Designing a nanobody against a bacterial phosphotyrosine protein phosphatase I domain-containing protein

Target sequence: MNINFKKKKRILILCTGNSCRSQMAEGFFKKYKKDWEIKSAGIYPVALNSLAVRVMAAKGIDISGQKSKSVKKFISQSFDYVITVCDNAKESCPLFPGKAEYIHWDIEDPALVEGGTEFKFEKFMEVRNDIEKNILNFLKGIKD

Starting nanobody, numbered sequentially along the chain: EVQLVESGGGLVQAGGSLRLSCVASGIILDSLEMAWYRQPPGNERDWVATIIFSSTEYADSVKGRFTVSRDNAKNTLYLQMNSLEPEDTATYYCWDYDNGIWGQGTLVTVSS

Co-folded model of the target and the binder:
């Protein structure tokens, strides 16, 4: 039997709150890798941020049904890649079973920006675009 | 009562142009985020273009051919469609994120 198996990749994206950056990353990964298992989680989960939902919708990606959830939910699972997107998540990232590759992207928290409504939207769009760029570069660097 | 009404659809030859309009009734069109979607026959609704504040975003399949704009004095969102292809055949809907409403749609048919 000559069967080529493509292994489904399992990705965990981790940030502090799982409200903005990791949720946007989950959305983009699901768009670009529909056959992979994409999870996101937070060290201290807080509700999905409405500005993150809006700027993702502006690129035609609906993340409104995604849930903020604790990293504790995944502690006993294995992943191919664990991606941290903030310093607090990097410092608090648990070791998962198996041989995950641990990757860090230093991405500004757009929720901490002060300013008028338009300035906040611009910051969220900037961070959204940075996340997409990191994901595309990551995917370009790996073999299917 | 708030409604969005699309118009400007019709039959056009490949390579042609159409301009779609989405007129808001009962409100001033000052929404921060509005978009065009399309539903090809027998398929799901696909995102086409968004206007959010002064920024615009386009699906890869229409980038360079379609332009979204708005005229707040007329409560109207526009979609200028150039270099139309048969694959652009769909019912086109406008979406107002801020009010959470869809228009009823306008049919665009592109013949080869």
């Amino acid at each position: 039997m000559n069967i080529n198996f493509k292994k489904k990749k399992r990705i965990l994206i981790l940030c502090t709150g799982n409200s903005c950056r990791s949720q946007m990353a989950e959305g983009f990964f699901k768009k670009y890798k529909k056959d992979w298992e994409i999870k996101s989680a937070g060290i201290y989960p807080v509700a999905l941020n409405s500005l993150a939902v809006r700027v993702m919708a502006a690129k035609g990606i609906d993340i409104s049904g995604q849930k903020s959830k604790s990293v504790k939910k995944f502690i006993s699972q294995s992943f191919d890649y664990v991606i941290t997107v903030c310093d607090n998540a990097k410092e608090s990232c648990p070791l998962f079973p198996g041989k995950a590759e641990y990757i860090h992207w230093d991405i500004e928290d757009p929720a901490l920006v002060e300013g008028g409504t338009e300035f906040k939207f611009e910051k969220f769009m900037e961070v959204r675009n940075d996340i997409e760029k990191n994901i595309l570069n990551f995917l370009k660097g790996i073999k299917d | 009562e708030v409604q969005l009404v699309e118009s400007g659809g019709g039959l056009v030859q490949a390579g042609g142009s159409l301009r779609l309009s989405c007129v808001a009734s009962g409100i001033i069109l000052d929404s921060l985020e509005m978009a065009w979607y399309r539903q090809p026959p027998g398929n799901e609704r696909d995102w086409v273009a968004t206007i959010i504040f002064s920024s615009t975003e386009y699906a890869d399949s229409v980038k360079g051919r379609f332009t979204v704009s708005r005229d707040n004095a007329k409560n109207t969102l526009y979609l200028q469609m150039n270099s139309l292809e048969p694959e652009d055949t769909a019912t086109y809907y406008c979406w107002d994120y801020d009010n959470g409403i869809w228009g009823q749609g306008t049919l665009v048919t592109v013949s080869s």

All structures and binding outcomes here are computed predictions, not measurements.

Q: What does the substitution D98->E, in the binder's CDR3, do to the starting design?

A: The design is predicted to bind worse. Both acids form a salt bridge with target R54, so the contacts do not explain the drop. The starting design remains the running best.

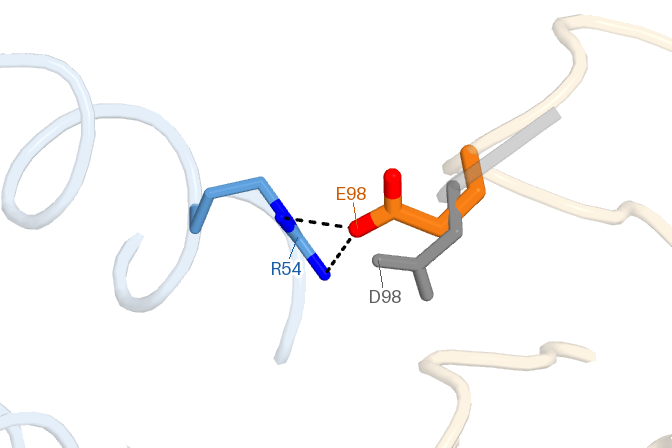
D98->E beside target R54, with the old side chain gray, the new one orange and target residues blue. Throughout, dashed lines are the polar contacts of just the one model drawn; the description keeps to bonds found in a majority of the models.

Q: What happens with S54->R and S55->Y in the binder's CDR2?

A: The pair is predicted to bind better and becomes the running best. Binder S54 only grazes target E118, whereas arginine forms a salt bridge with it. Tyrosine keeps the serine's contact with target M125, and also rests against and hydrogen-bonds to target E122. Longer side chains plausibly reach this acidic helix more easily, though neither substitution can be credited alone.

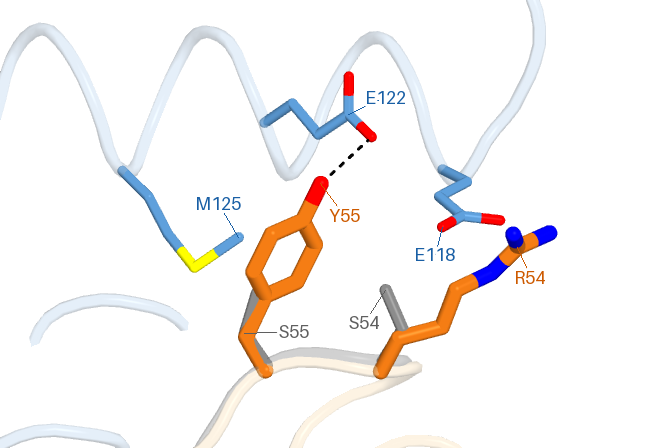
S54->R and S55->Y with target E118, E122 and M125.

Q: How does the binder fare with F53->R and Y55->I in CDR2, plus Y97->L in CDR3?

A: It is predicted to bind far worse, and all three are dropped. In the running best, binder F53 lies against target T117, E118 and F121, Y55 against E122 and M125, and Y97 against R54 and A57. Removing these rings together may take away too much surface, but the new design cannot be placed reliably, so its contacts are unknown.

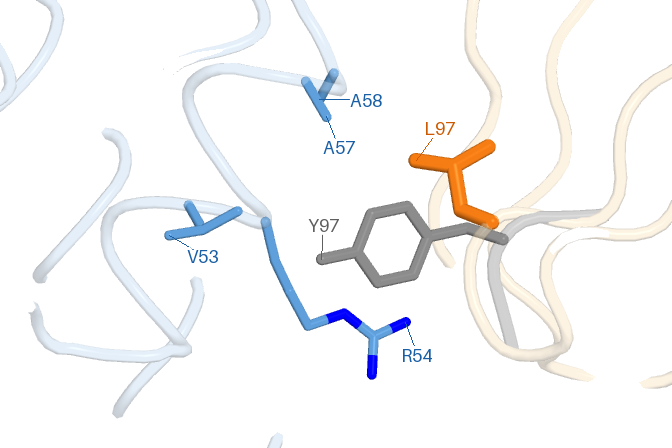
Y97->L, laid onto the earlier design's pose, with target V53, R54, A57 and A58.

Q: What about the binder substitutions R54->K and Y97->H?

A: This design is predicted to bind worse and is set aside. Lysine keeps the charge but loses the salt bridge, only brushing target E118. Histidine still contacts target R54 and A57. The lost bridge is a plausible cause, but the smaller ring and shifts in neighbouring contacts may also matter.

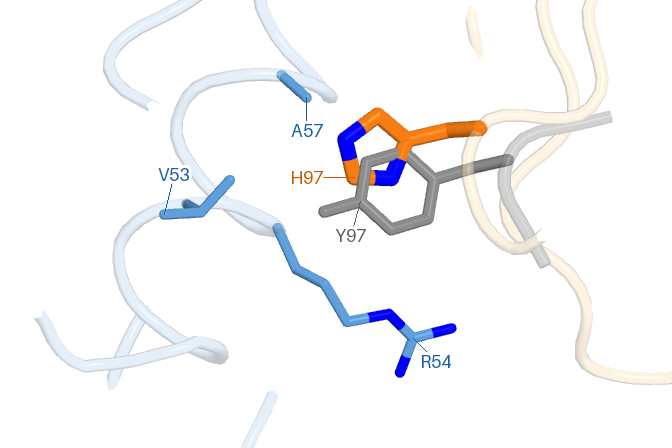
Y97->H with target V53, R54 and A57.

Q: What follows from L32->F in the binder's CDR1, with F53->W and E57->S in CDR2?

A: The result is predicted to bind far worse, so none is kept. Binder F32 settles against target R54 and F121, which leucine only skims. However, W53 holds on to target E118 while losing T117 and F121. Binder S57 hydrogen-bonds to the backbone of target A58 but gives up the glutamate's salt bridge with R128. Either loss could outweigh the gains.

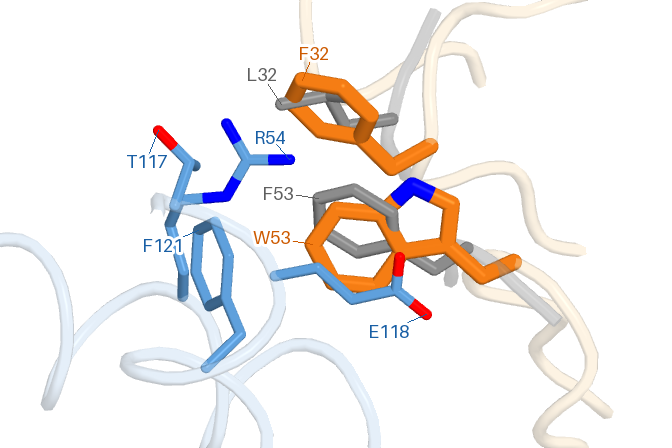
L32->F and F53->W with target R54, T117, E118 and F121.

Q: What is the effect of I52->V in the binder's CDR2?

A: The design is predicted to bind about as well, and the running best stands. Isoleucine contacts target A58, while the shorter valine contacts target F121. Binder Y55 also reaches F121, and binder S31 gains a backbone hydrogen bond to target R54. Either branched hydrophobic residue seems to fit.

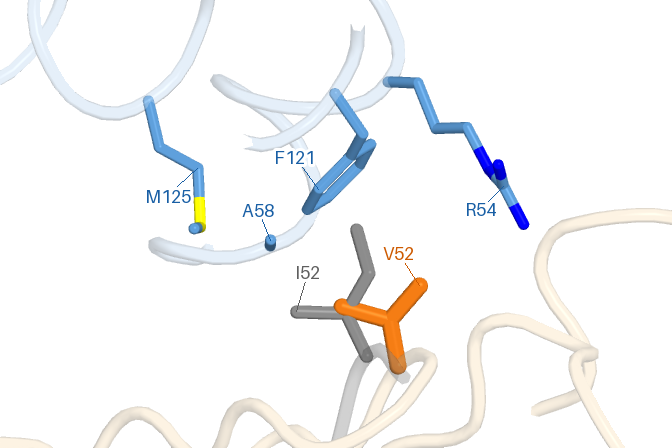
I52->V with target R54, A58, F121 and M125.

Q: How does E33->L, in the binder's CDR1, turn out?

A: It is predicted to bind better and joins the running best. Glutamate forms a salt bridge with target R54 and a hydrogen bond to the A58 backbone; leucine simply nestles against both residues. Binder S31 gains a backbone hydrogen bond to target R54, while binder W47 and I52 lose A58 and F53 loses T117. Burying a charge means stripping away its water, a cost that leucine may avoid here.

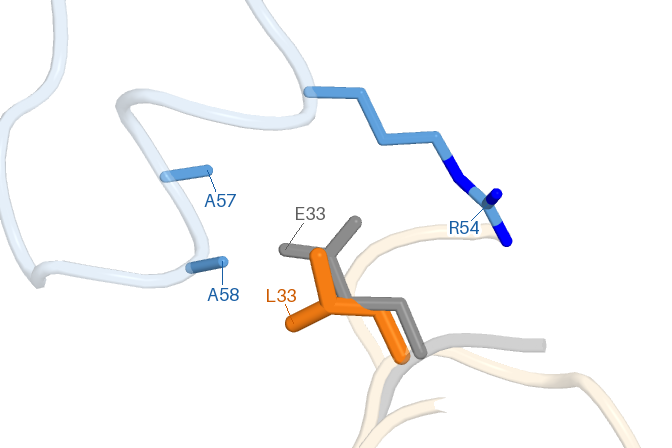
E33->L with target R54, A57 and A58.

Q: What does Y97->F do in the binder?

A: The design is predicted to bind much the same, so Y97 stays. Phenylalanine preserves the contacts with target R54 and A57 and adds V53. This suggests that the ring matters more than the hydroxyl.

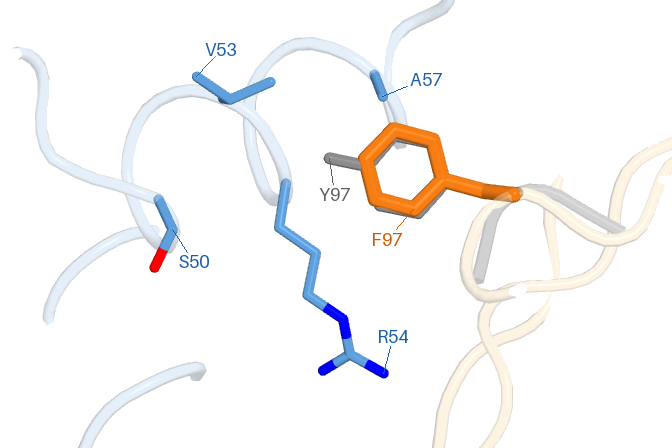
Y97->F with target S50, V53, R54 and A57.

Q: And E57->K in the binder's CDR2?

A: With lysine, the nanobody is predicted to bind far worse, and E57 is retained. Glutamate forms a salt bridge with target R128. No trustworthy placement emerges for the new design, but reversing the charge probably replaces that attraction with repulsion.

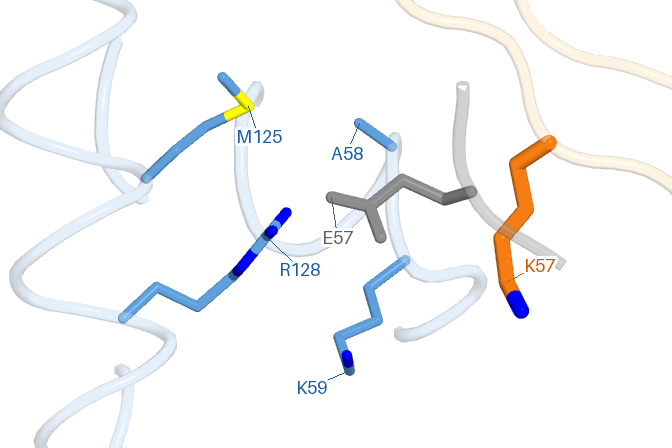
E57->K with target A58, K59, M125 and R128.

Q: How does the binder respond to Y97->L alone?

A: It is predicted to bind worse, leaving the running best unchanged. Leucine makes only glancing contact with target R54 and A57. It is hydrophobic, but apparently cannot cover this patch as a broad, flat ring does.

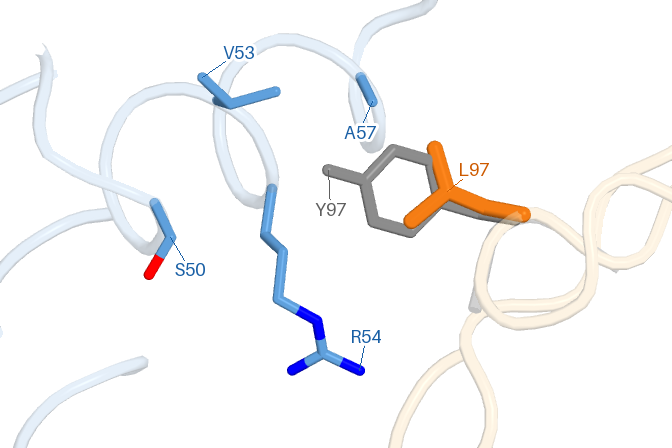
Y97->L with target S50, V53, R54 and A57.

Q: What comes of combining L29->S in the binder's CDR1 with I52->V and D98->E?

A: Together they are predicted to bind better, and all three enter the running best. Binder position 29 has no lasting contact with the target either way, position 52 still touches target F121, and position 98 still bridges to target R54. Binder F53 regains target T117, but otherwise the contacts explain little. In earlier backgrounds, I52->V alone is neutral and D98->E alone is unfavorable, so the gain could come from L29->S, the combination or the changed surroundings.

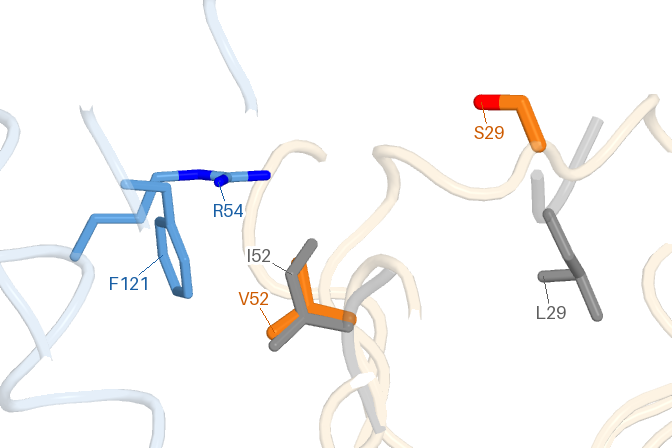
L29->S and I52->V with target R54 and F121.

Q: What happens when the binder takes Y97->V?

A: Valine is predicted to bind worse than tyrosine and is not adopted. It loses target R54 and scarcely reaches A57, although binder E57 picks up target A58. Like leucine, it seems to lack the ring's reach.

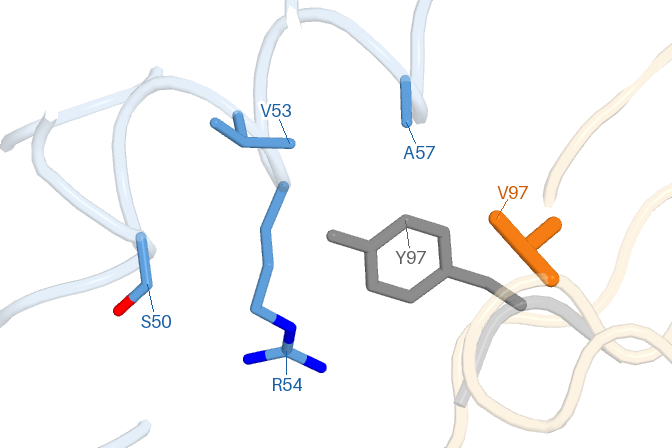
Y97->V with target S50, V53, R54 and A57.

Q: How do F53->S and Y97->R affect the binder?

A: The design is predicted to bind worse, and both rings stay. Binder S53 loses target T117 and F121 and hardly meets E118. Binder R97 still touches target R54, but loses A57 and brings two positive charges close together. Lost surface and repulsion may both contribute.

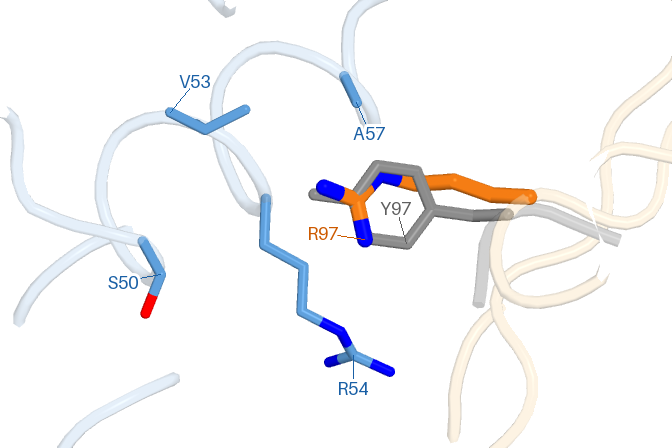
Y97->R with target S50, V53, R54 and A57.

Q: What about S31->R in the binder's CDR1, together with Y97->D?

A: These too are predicted to bind worse and are discarded. Binder position 31 keeps its hydrogen bond to target R54, as it uses the backbone. Aspartate might seem a natural partner for that arginine, yet it only grazes target R54 and A57, and neighbouring binder E98 loses its salt bridge. Those losses are a likely cause, though S31->R may share the blame.

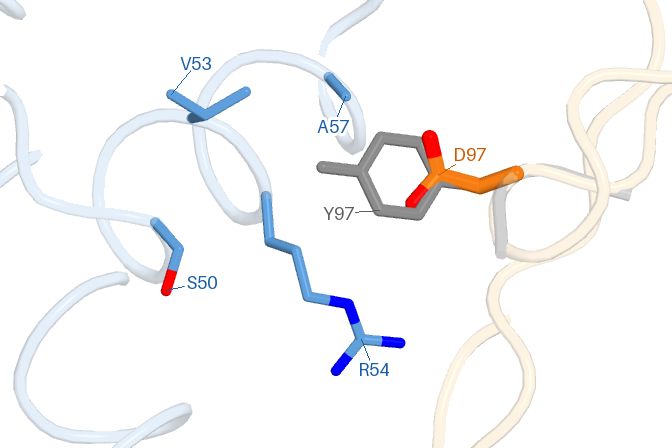
Y97->D with target S50, V53, R54 and A57.

Q: What is the outcome of F53->I, R54->S and E57->Y in the binder's CDR2?

A: The design is predicted to bind far worse, and the running best holds. Binder I53 keeps target E118 and F121 but loses T117, and binder Y55 loses F121. Serine at binder position 54 gives up the arginine's salt bridges with target E118 and E122. Binder Y57 spreads over target A58, K59, M125 and R128, with a hydrogen bond to R128 replacing the salt bridge. The added surface apparently cannot offset these losses.

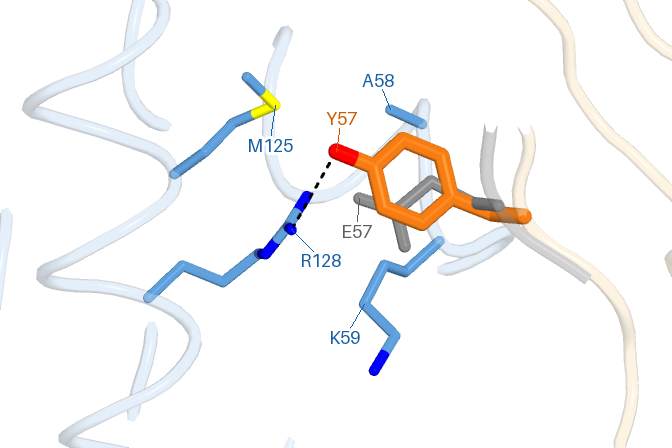
E57->Y with target A58, K59, M125 and R128.

The best design overall carries L29->S, E33->L, I52->V, S54->R, S55->Y and D98->E. It is predicted to bind far better than the start, with a confidently modelled interface.

Final sequence: EVQLVESGGGLVQAGGSLRLSCVASGIISDSLLMAWYRQPPGNERDWVATIVFRYTEYADSVKGRFTVSRDNAKNTLYLQMNSLEPEDTATYYCWDYENGIWGQGTLVTVSS

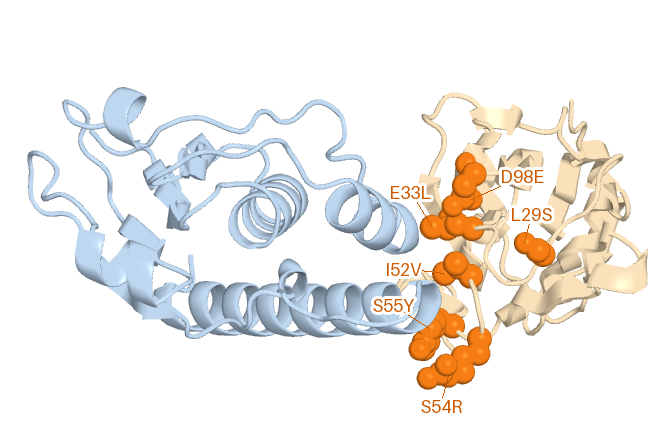
The final complex, with the target pale blue, the binder pale orange and side chains that differ from the start as orange spheres.

The predictions favor a binder that spans two target helices. On the helix bearing target R54, A57 and A58, they favor nonpolar leucine over glutamate at binder position 33, and tyrosine or phenylalanine at 97. An acid at binder 98 pairs with target R54, with no clear preference for its length. The binder's S31 backbone, T50 and framework W47 complete this side, contacting target R54, A58 and the K59–G60 stretch, respectively.

On the helix running from target T117 to R128, the predictions favor glutamate at binder 57, facing R128, and arginine at 54, facing E118 and E122. Around target F121 and M125, they favor valine or isoleucine at binder 52, phenylalanine at 53 and tyrosine at 55. The evidence for 53, 54 and 55 comes only from combined substitutions.

The changes to avoid, by these predictions, are a positive charge at binder 57, aliphatic or charged replacements for the ring at 97, and combinations that strip CDR2 of its rings or salt bridges.